Researcher: The site on this N-acetylmuramoyl-L-alanine amidase from Plectus sambesii mixes greasy side chains, which favor burial, with charged and polar groups that are costly to strip of water. How does a 69-residue helical minibinder satisfy both?

Target: MILLINAAFLLTTHLVMTTALNIVDWRNQTTYWDARTGGIYALVLHHTVTPTAQGTLDVLNTRRLSIHYIADKNGTIYQTVDEANRAWHTGTGVWGNFVDMNDVSVGIEIVNSGDEPFPEVQEMAVAALSKAIVGRYGILPKNIVSHADFDPRNKEDVSGYF

Starting binder: MEDEDEEVEERLREFEEKMEEEGSALAYFAILLMRILVLFVEEDPDFISKEFLKERMEEYEEEVEEFEE

This is the structural model for those sequences.
Amino acid sequence: MILLINAAFLLTTHLVMTTALNIVDWRNQTTYWDARTGGIYALVLHHTVTPTAQGTLDVLNTRRLSIHYIADKNGTIYQTVDEANRAWHTGTGVWGNFVDMNDVSVGIEIVNSGDEPFPEVQEMAVAALSKAIVGRYGILPKNIVSHADFDPRNKEDVSGYF
Amino acid sequence: MEDEDEEVEERLREFEEKMEEEGSALAYFAILLMRILVLFVEEDPDFISKEFLKERMEEYEEEVEEFEE
Repeated sequence: MILLINAAFLLTTHLVMTTALNIVDWRNQTTYWDARTGGIYALVLHHTVTPTAQGTLDVLNTRRLSIHYIADKNGTIYQTVDEANRAWHTGTGVWGNFVDMNDVSVGIEIVNSGDEPFPEVQEMAVAALSKAIVGRYGILPKNIVSHADFDPRNKEDVSGYF
Repeated sequence: MEDEDEEVEERLREFEEKMEEEGSALAYFAILLMRILVLFVEEDPDFISKEFLKERMEEYEEEVEEFEE
């Protein structure tokens, strides 16, 4: 039946576009955030080499850092800071017209154990979450940036964001 | 046109194969990032140019190679 091929394509597209986000509220476990003074114009994607969402949260808290979301390997999203608040997930880097990247961005920390592929369910959850955030704030493609372009401890180069 | 679309698709395939051969966390992350960008292109082809995608792949390849040494 030819419908199986078309159904698989349509199901894949619908799965990515309509993936229900399983969001668990961990905002009561994060204290290293404050009020924003600016609007939200950017999405920052980070990856870990810490194998679990709980371990990631523990490292962030120990380092007095925070992020808005942690995306676990099983596709569960943990919300750790309200989007309306400034999370502390970037350094003092400057990019475009923005001098405080924390103030103008939403951050997602994507859990990975190290040298292994990201599971498909995790990729779909991150894509769905990213699409929701981009749509919510009208984020331009050049302002969807990654940890590889921005490491606050080693590099303050914003050129890769565009 | 159709040749430009086919060129970008082939480049993406080559990019993913190269990153999978590297096998590092950074290389797998680069694959994830490009897959997300492609989804945004599919929703709005005028939102992200094919040149933007090519430039991103080159930047990620350079970053992955630099990380290795």

Modeller: Every structure and outcome here is computed by prediction, not measured. The binder starts with its second helix across the site, laying F29, L32 and F40 against the target while R35 pairs with target E123. Each step mutates the template, the best design so far.

Researcher: What happens with L37->F and F40->M?

Modeller: The pair is favored by the calculation and becomes the template. Binder L37 has no steady contact, whereas F37 reaches target I144. M40 keeps the old ring's contacts with target S130 and I144 but gives up K131 and V134. Moving the aromatic bulk one helical turn may suit this patch, though the pose shifts and neither mutation is tested alone.

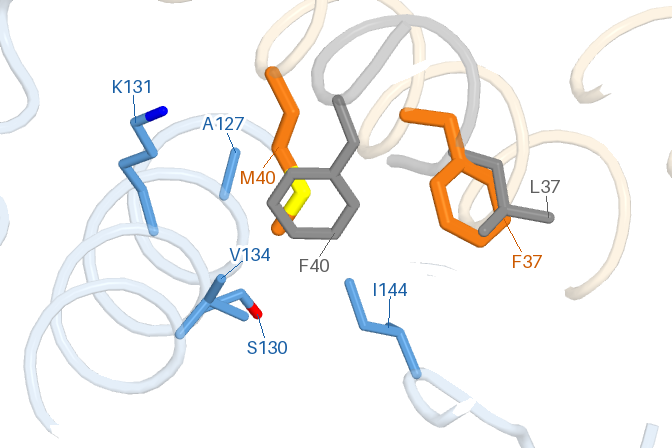
L37->F and F40->M near target S130, V134 and I144, with old side chains gray, new ones orange and target residues blue. Dashes in these pictures mark polar contacts in a single prediction; a bond that most other predictions lack is treated as absent in the text.

Researcher: And R35->I with I36->L?

Modeller: The calculation strongly disfavors them, and the template stays. In it, binder R35 forms a salt bridge with target E123, and I36 rests on target V126 and A127. Isoleucine cannot replace that charge pairing, a plausible cost, but the variant's placement is too uncertain to read new contacts.

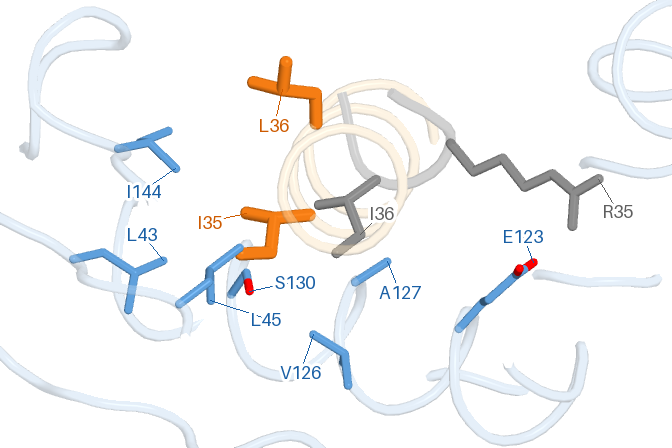
R35->I and I36->L, laid onto the earlier pose, near target E123, V126 and A127.

Researcher: How about Y28->L, L32->M and F47->Y?

Modeller: These are favored, and all carry forward. Binder Y47 keeps the phenylalanine's packing on target V134, P141 and I144 and adds a hydrogen bond to the backbone of I139. Flexible M32 retains target I110, F118 and E123 and extends to Q122 and V126. L28 stays on target D115 and E116 but leaves P117 and F118. The new hydrogen bond and wider methionine packing could both help, within a shifted pose.

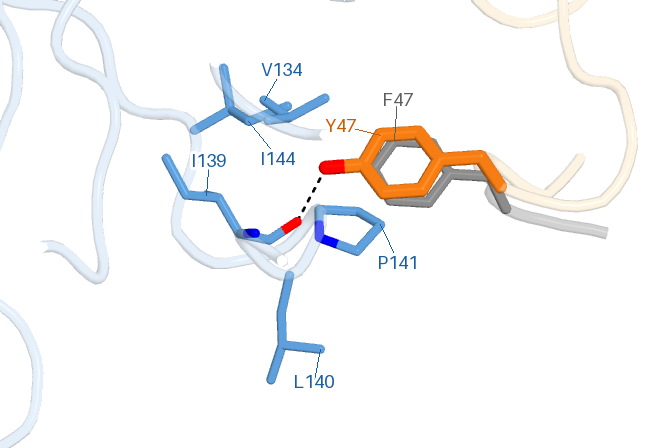
F47->Y among target V134, I139, P141 and I144.

Researcher: What do E4->D, Y47->R and L53->E do?

Modeller: They are heavily disfavored and are dropped. Binder R47 still bonds to the backbone of target I139 but loses the ring's packing on V134, P141 and I144, suggesting that the hydrogen bond alone is insufficient. Binder position 4 has no steady contact either way, and position 53 loses only a faint one. The pose also moves, taking binder L26 and F29 off target F162.

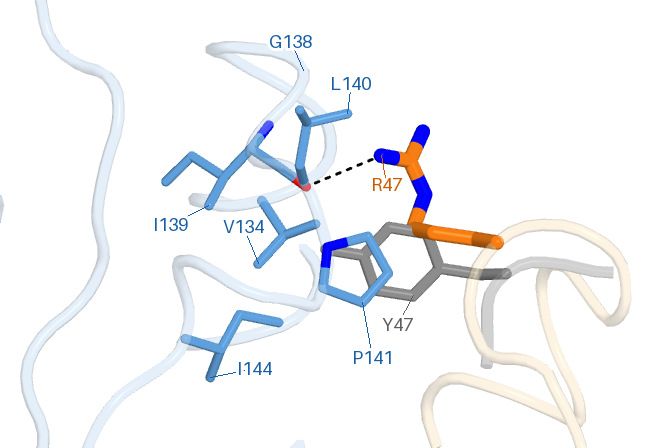
Y47->R near target V134, I139, P141 and I144.

Researcher: Then L28->I with E42->D?

Modeller: The calculation is essentially indifferent, so the template stands. Binder position 28 trades target D115 and E116 for F118. D42 touches target T13, where E42 only grazes target L3. Binder F29 gains target A148 but loses H46, so these exchanges may simply cancel.

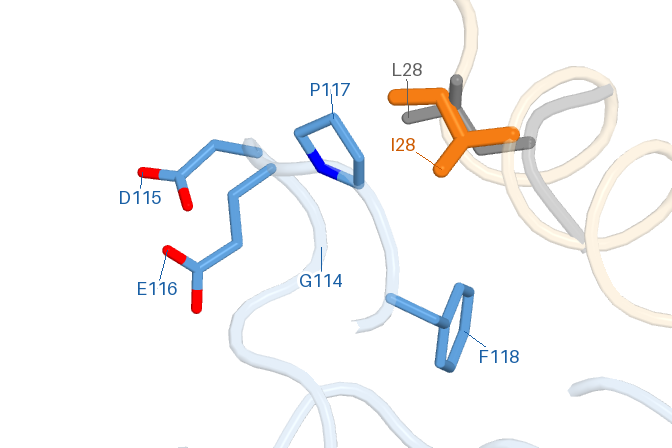
L28->I beside target D115, E116 and F118.

Researcher: What of L12->Y, L53->A and Y60->L?

Modeller: That set is disfavored and is not kept. Binder Y12 gains packing on target I5 and F9, A53 loses a marginal contact, and L60 meets target F162 as the tyrosine does. Elsewhere, binder R56 loses its hydrogen bond to the backbone of target I144. That may matter, but with gains and losses mixed, no cause stands out.

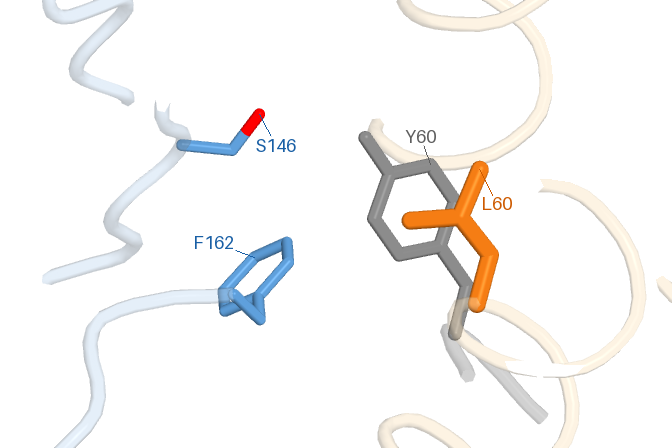
Y60->L near target S146 and F162.

Researcher: Suppose we take L26->Y and I36->F?

Modeller: The calculation disfavors this by a wide margin, leaving the template in place. Binder position 26 moves from target F162 to A148, and binder F29, Y60 and E63 lose F162 too. F36 keeps target A127 and reaches L45, S130 and I144, but leaves V126. Its broader reach may not make up for uncovering the target's aromatic ring.

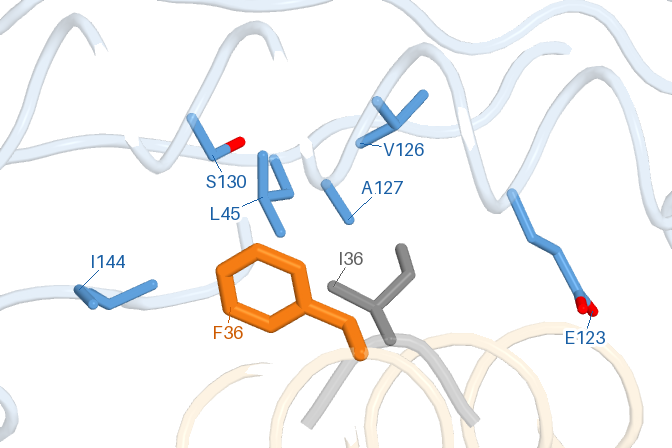
I36->F among target L45, V126, A127, S130 and I144.

Researcher: And L26->E with Y60->L?

Modeller: Disfavored, so neither is adopted. Binder E26 gives up packing on target F162 for a hydrogen bond to target H47, while L60 leaves F162 and merely brushes target S146 as the pose shifts. A carboxylate pays to shed water, so this polar contact is probably a poor exchange for nonpolar burial.

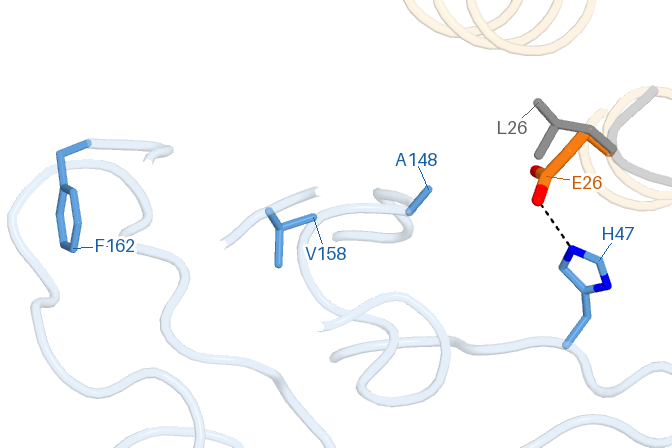
L26->E near target H47, A148 and F162.

Researcher: How do E43->K and Y60->E fare?

Modeller: They are sharply disfavored and discarded. Binder E43 lightly touches target V16 and K131, while K43 has no steady partner. E60 replaces the tyrosine's packing on target F162 with a negative charge close to target D149. Repulsion there could contribute to the shifted pose, in which binder L26 and F29 also leave F162.

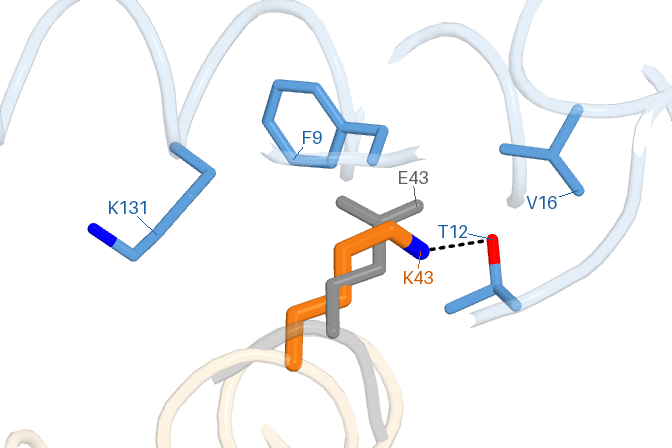
E43->K near target V16 and K131.

Researcher: What about D5->I and K50->E?

Modeller: The calculation strongly disfavors both together, and the template holds. Binder position 5 loses a contact with target M1, and position 50 has no steady contact before or after. The pose changes and binder L26 and F29 come off target F162, but the local contacts don't explain why.

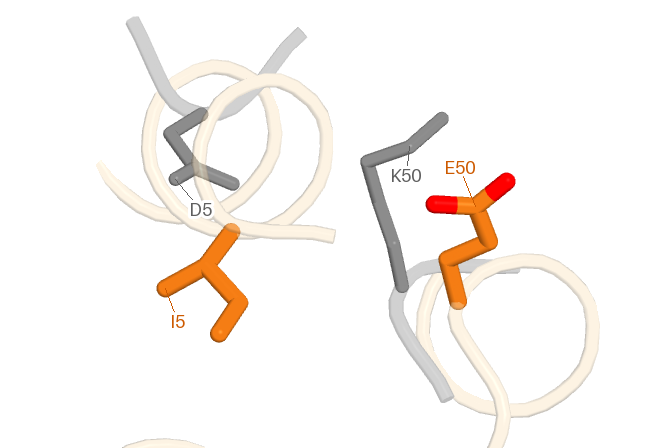
D5->I and K50->E, with the old binder laid onto the new pose and no target residue close enough to draw.

Researcher: And A30->T with F52->Y?

Modeller: This pair is disfavored and left behind. Binder Y52 keeps the packing on target P141 and adds a hydrogen bond to its backbone, while position 30 stays without a steady partner. However, binder L26, F29 and Y60 all lose target F162 in the altered pose, which may outweigh the added bond.

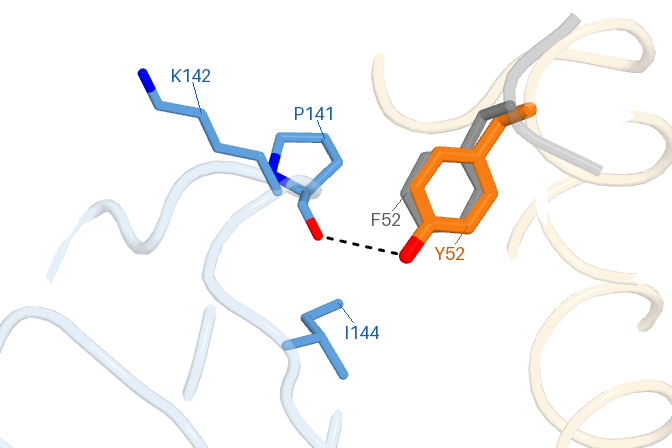
F52->Y near target P141, K142 and I144.

Researcher: What comes of I36->V and F52->V?

Modeller: The calculation favors them, giving a new template. Binder V36 covers target V126 and A127 just as isoleucine does, while V52 lets go of target P141. Elsewhere, binder A25 and L26 gain target F150, and M40 gains target V134. Smaller side chains may let the neighbors settle closer. A compact, beta-branched residue at 36 would fit the leucine and phenylalanine results too, though each comes with another mutation.

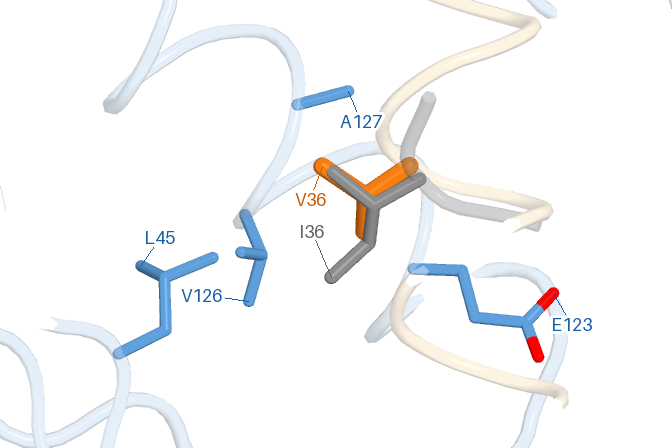
I36->V beside target V126 and A127.

Researcher: How about E9->K, L26->R and A27->G?

Modeller: They are disfavored, so the valine template stays. Binder R26 keeps target F150 but swaps F162 for A148, and binder L33 loses F162 as well. Binder positions 9 and 27 have no steady contacts in either form, although glycine could loosen the helix.

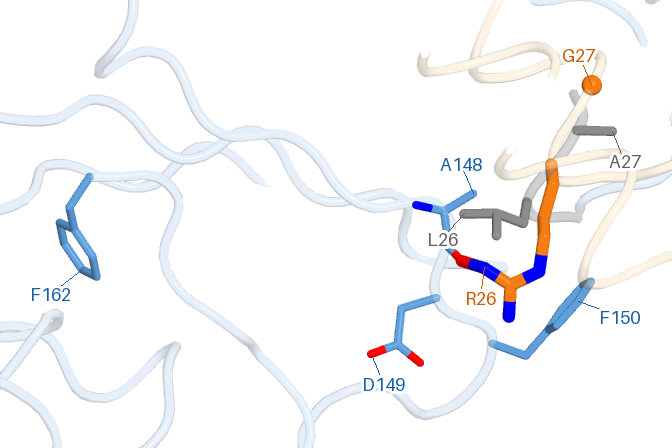
L26->R and A27->G near target A148, F150 and F162.

Researcher: And L26->R paired with A30->Q?

Modeller: Markedly disfavored by the calculation, and not retained. Binder R26 abandons target F150 and F162 for K155 and V158, hydrogen bonding to the K155 backbone. Q30, like the alanine, finds no steady partner. The pose shifts and binder F29 and L33 lose target S146, so the new bond seems to come at the expense of central packing.

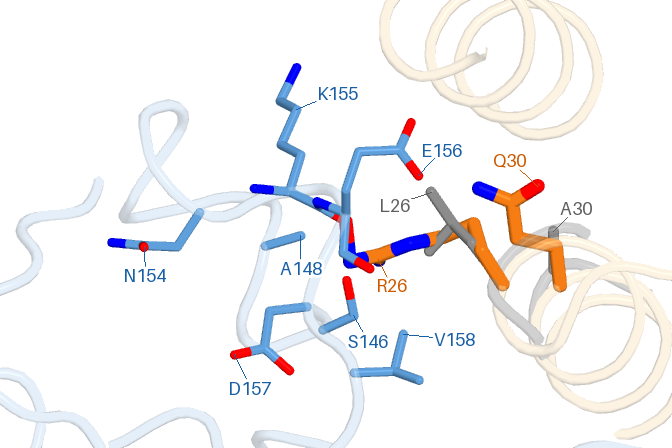
L26->R and A30->Q near target S146, K155 and V158.

Researcher: What do R13->D, F37->W and Y60->F give?

Modeller: The calculation weighs heavily against them, and the template is unchanged. Binder W37 adds target P141 to its contact with I144, F60 stays on target F162, and D13, unlike the arginine, grazes target L4. Meanwhile binder R56 loses its hydrogen bonds to the backbone of target P141 and I144. The larger indole may crowd that region, though its effect isn't isolated.

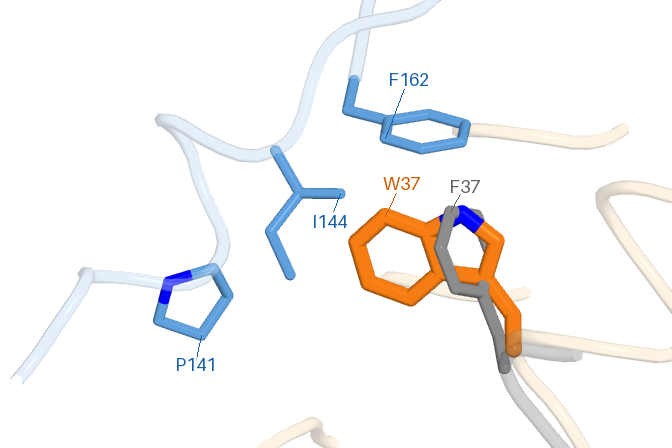
F37->W near target P141, I144 and F162.

Researcher: And D5->I, E9->K and L26->R?

Modeller: These are strongly disfavored and are not taken up. Binder positions 5 and 9 lack steady contacts before and after. R26 loses target F150 and F162 and only skims A148, while binder A25 and F67 also leave F150 as the pose moves. Every replacement of L26 loses F162, which suggests that leucine suits this spot, although it is never mutated alone.

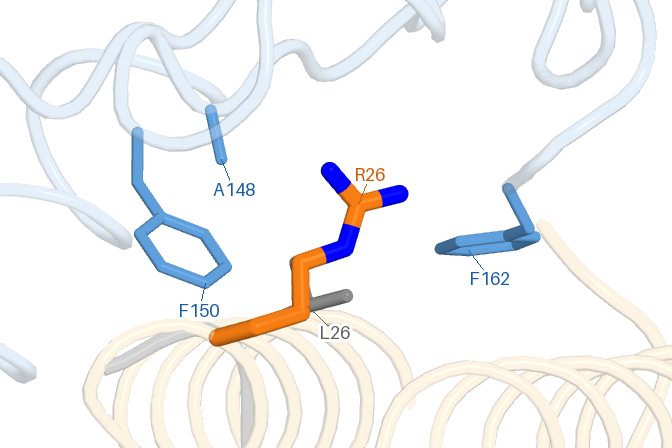
L26->R near target A148, F150 and F162.

Researcher: Which design comes out best overall?

Modeller: The template from the twelfth step, carrying Y28->L, L32->M, I36->V, L37->F, F40->M, F47->Y and F52->V. The calculation favors it greatly over the start and gives a confident interface, though binding itself remains a prediction.

Final binder: MEDEDEEVEERLREFEEKMEEEGSALALFAIMLMRVFVLMVEEDPDYISKEVLKERMEEYEEEVEEFEE

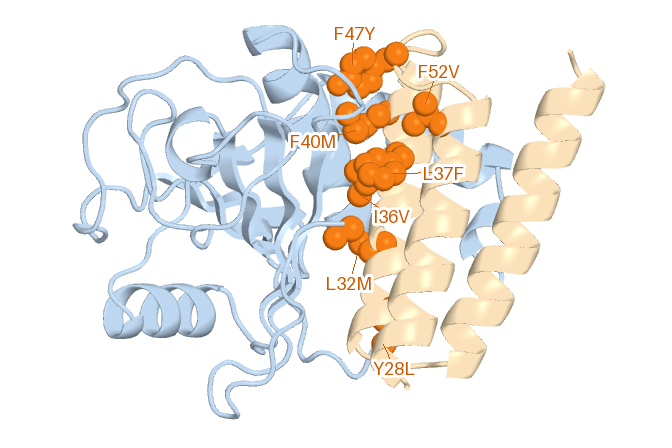
The final complex, with the target pale blue, the binder pale orange and side chains that differ from the start as orange spheres.

Researcher: So what does this target want from a binder?

Modeller: The predictions favor a largely nonpolar helix face with closely matched side chain sizes. Binder L26, F29, L33 and Y60 gather around target F162, with L26 also on F150 and F29 reaching H46, H47 and F118. Flexible methionines at binder 32 and 40 flank a small valine at 36, which sits on target V126 and A127, and binder F37 covers target I144.

The favored polar contacts sit beside that packing: binder R35 pairs with target E123, binder R56 bonds to the backbone of target P141 and I144, and binder Y47 offers both a ring and a hydrogen bond to the backbone of target I139.

Since mutations come in groups, the cautions are inferences. The predictions argue against charged residues or tyrosine at binder 26, extra bulk at 36 or 37, an acid at 60 near target D149, and losing the arginine at 35 or the ring at 47. Above all, they disfavor gaining a hydrogen bond at the price of established nonpolar packing.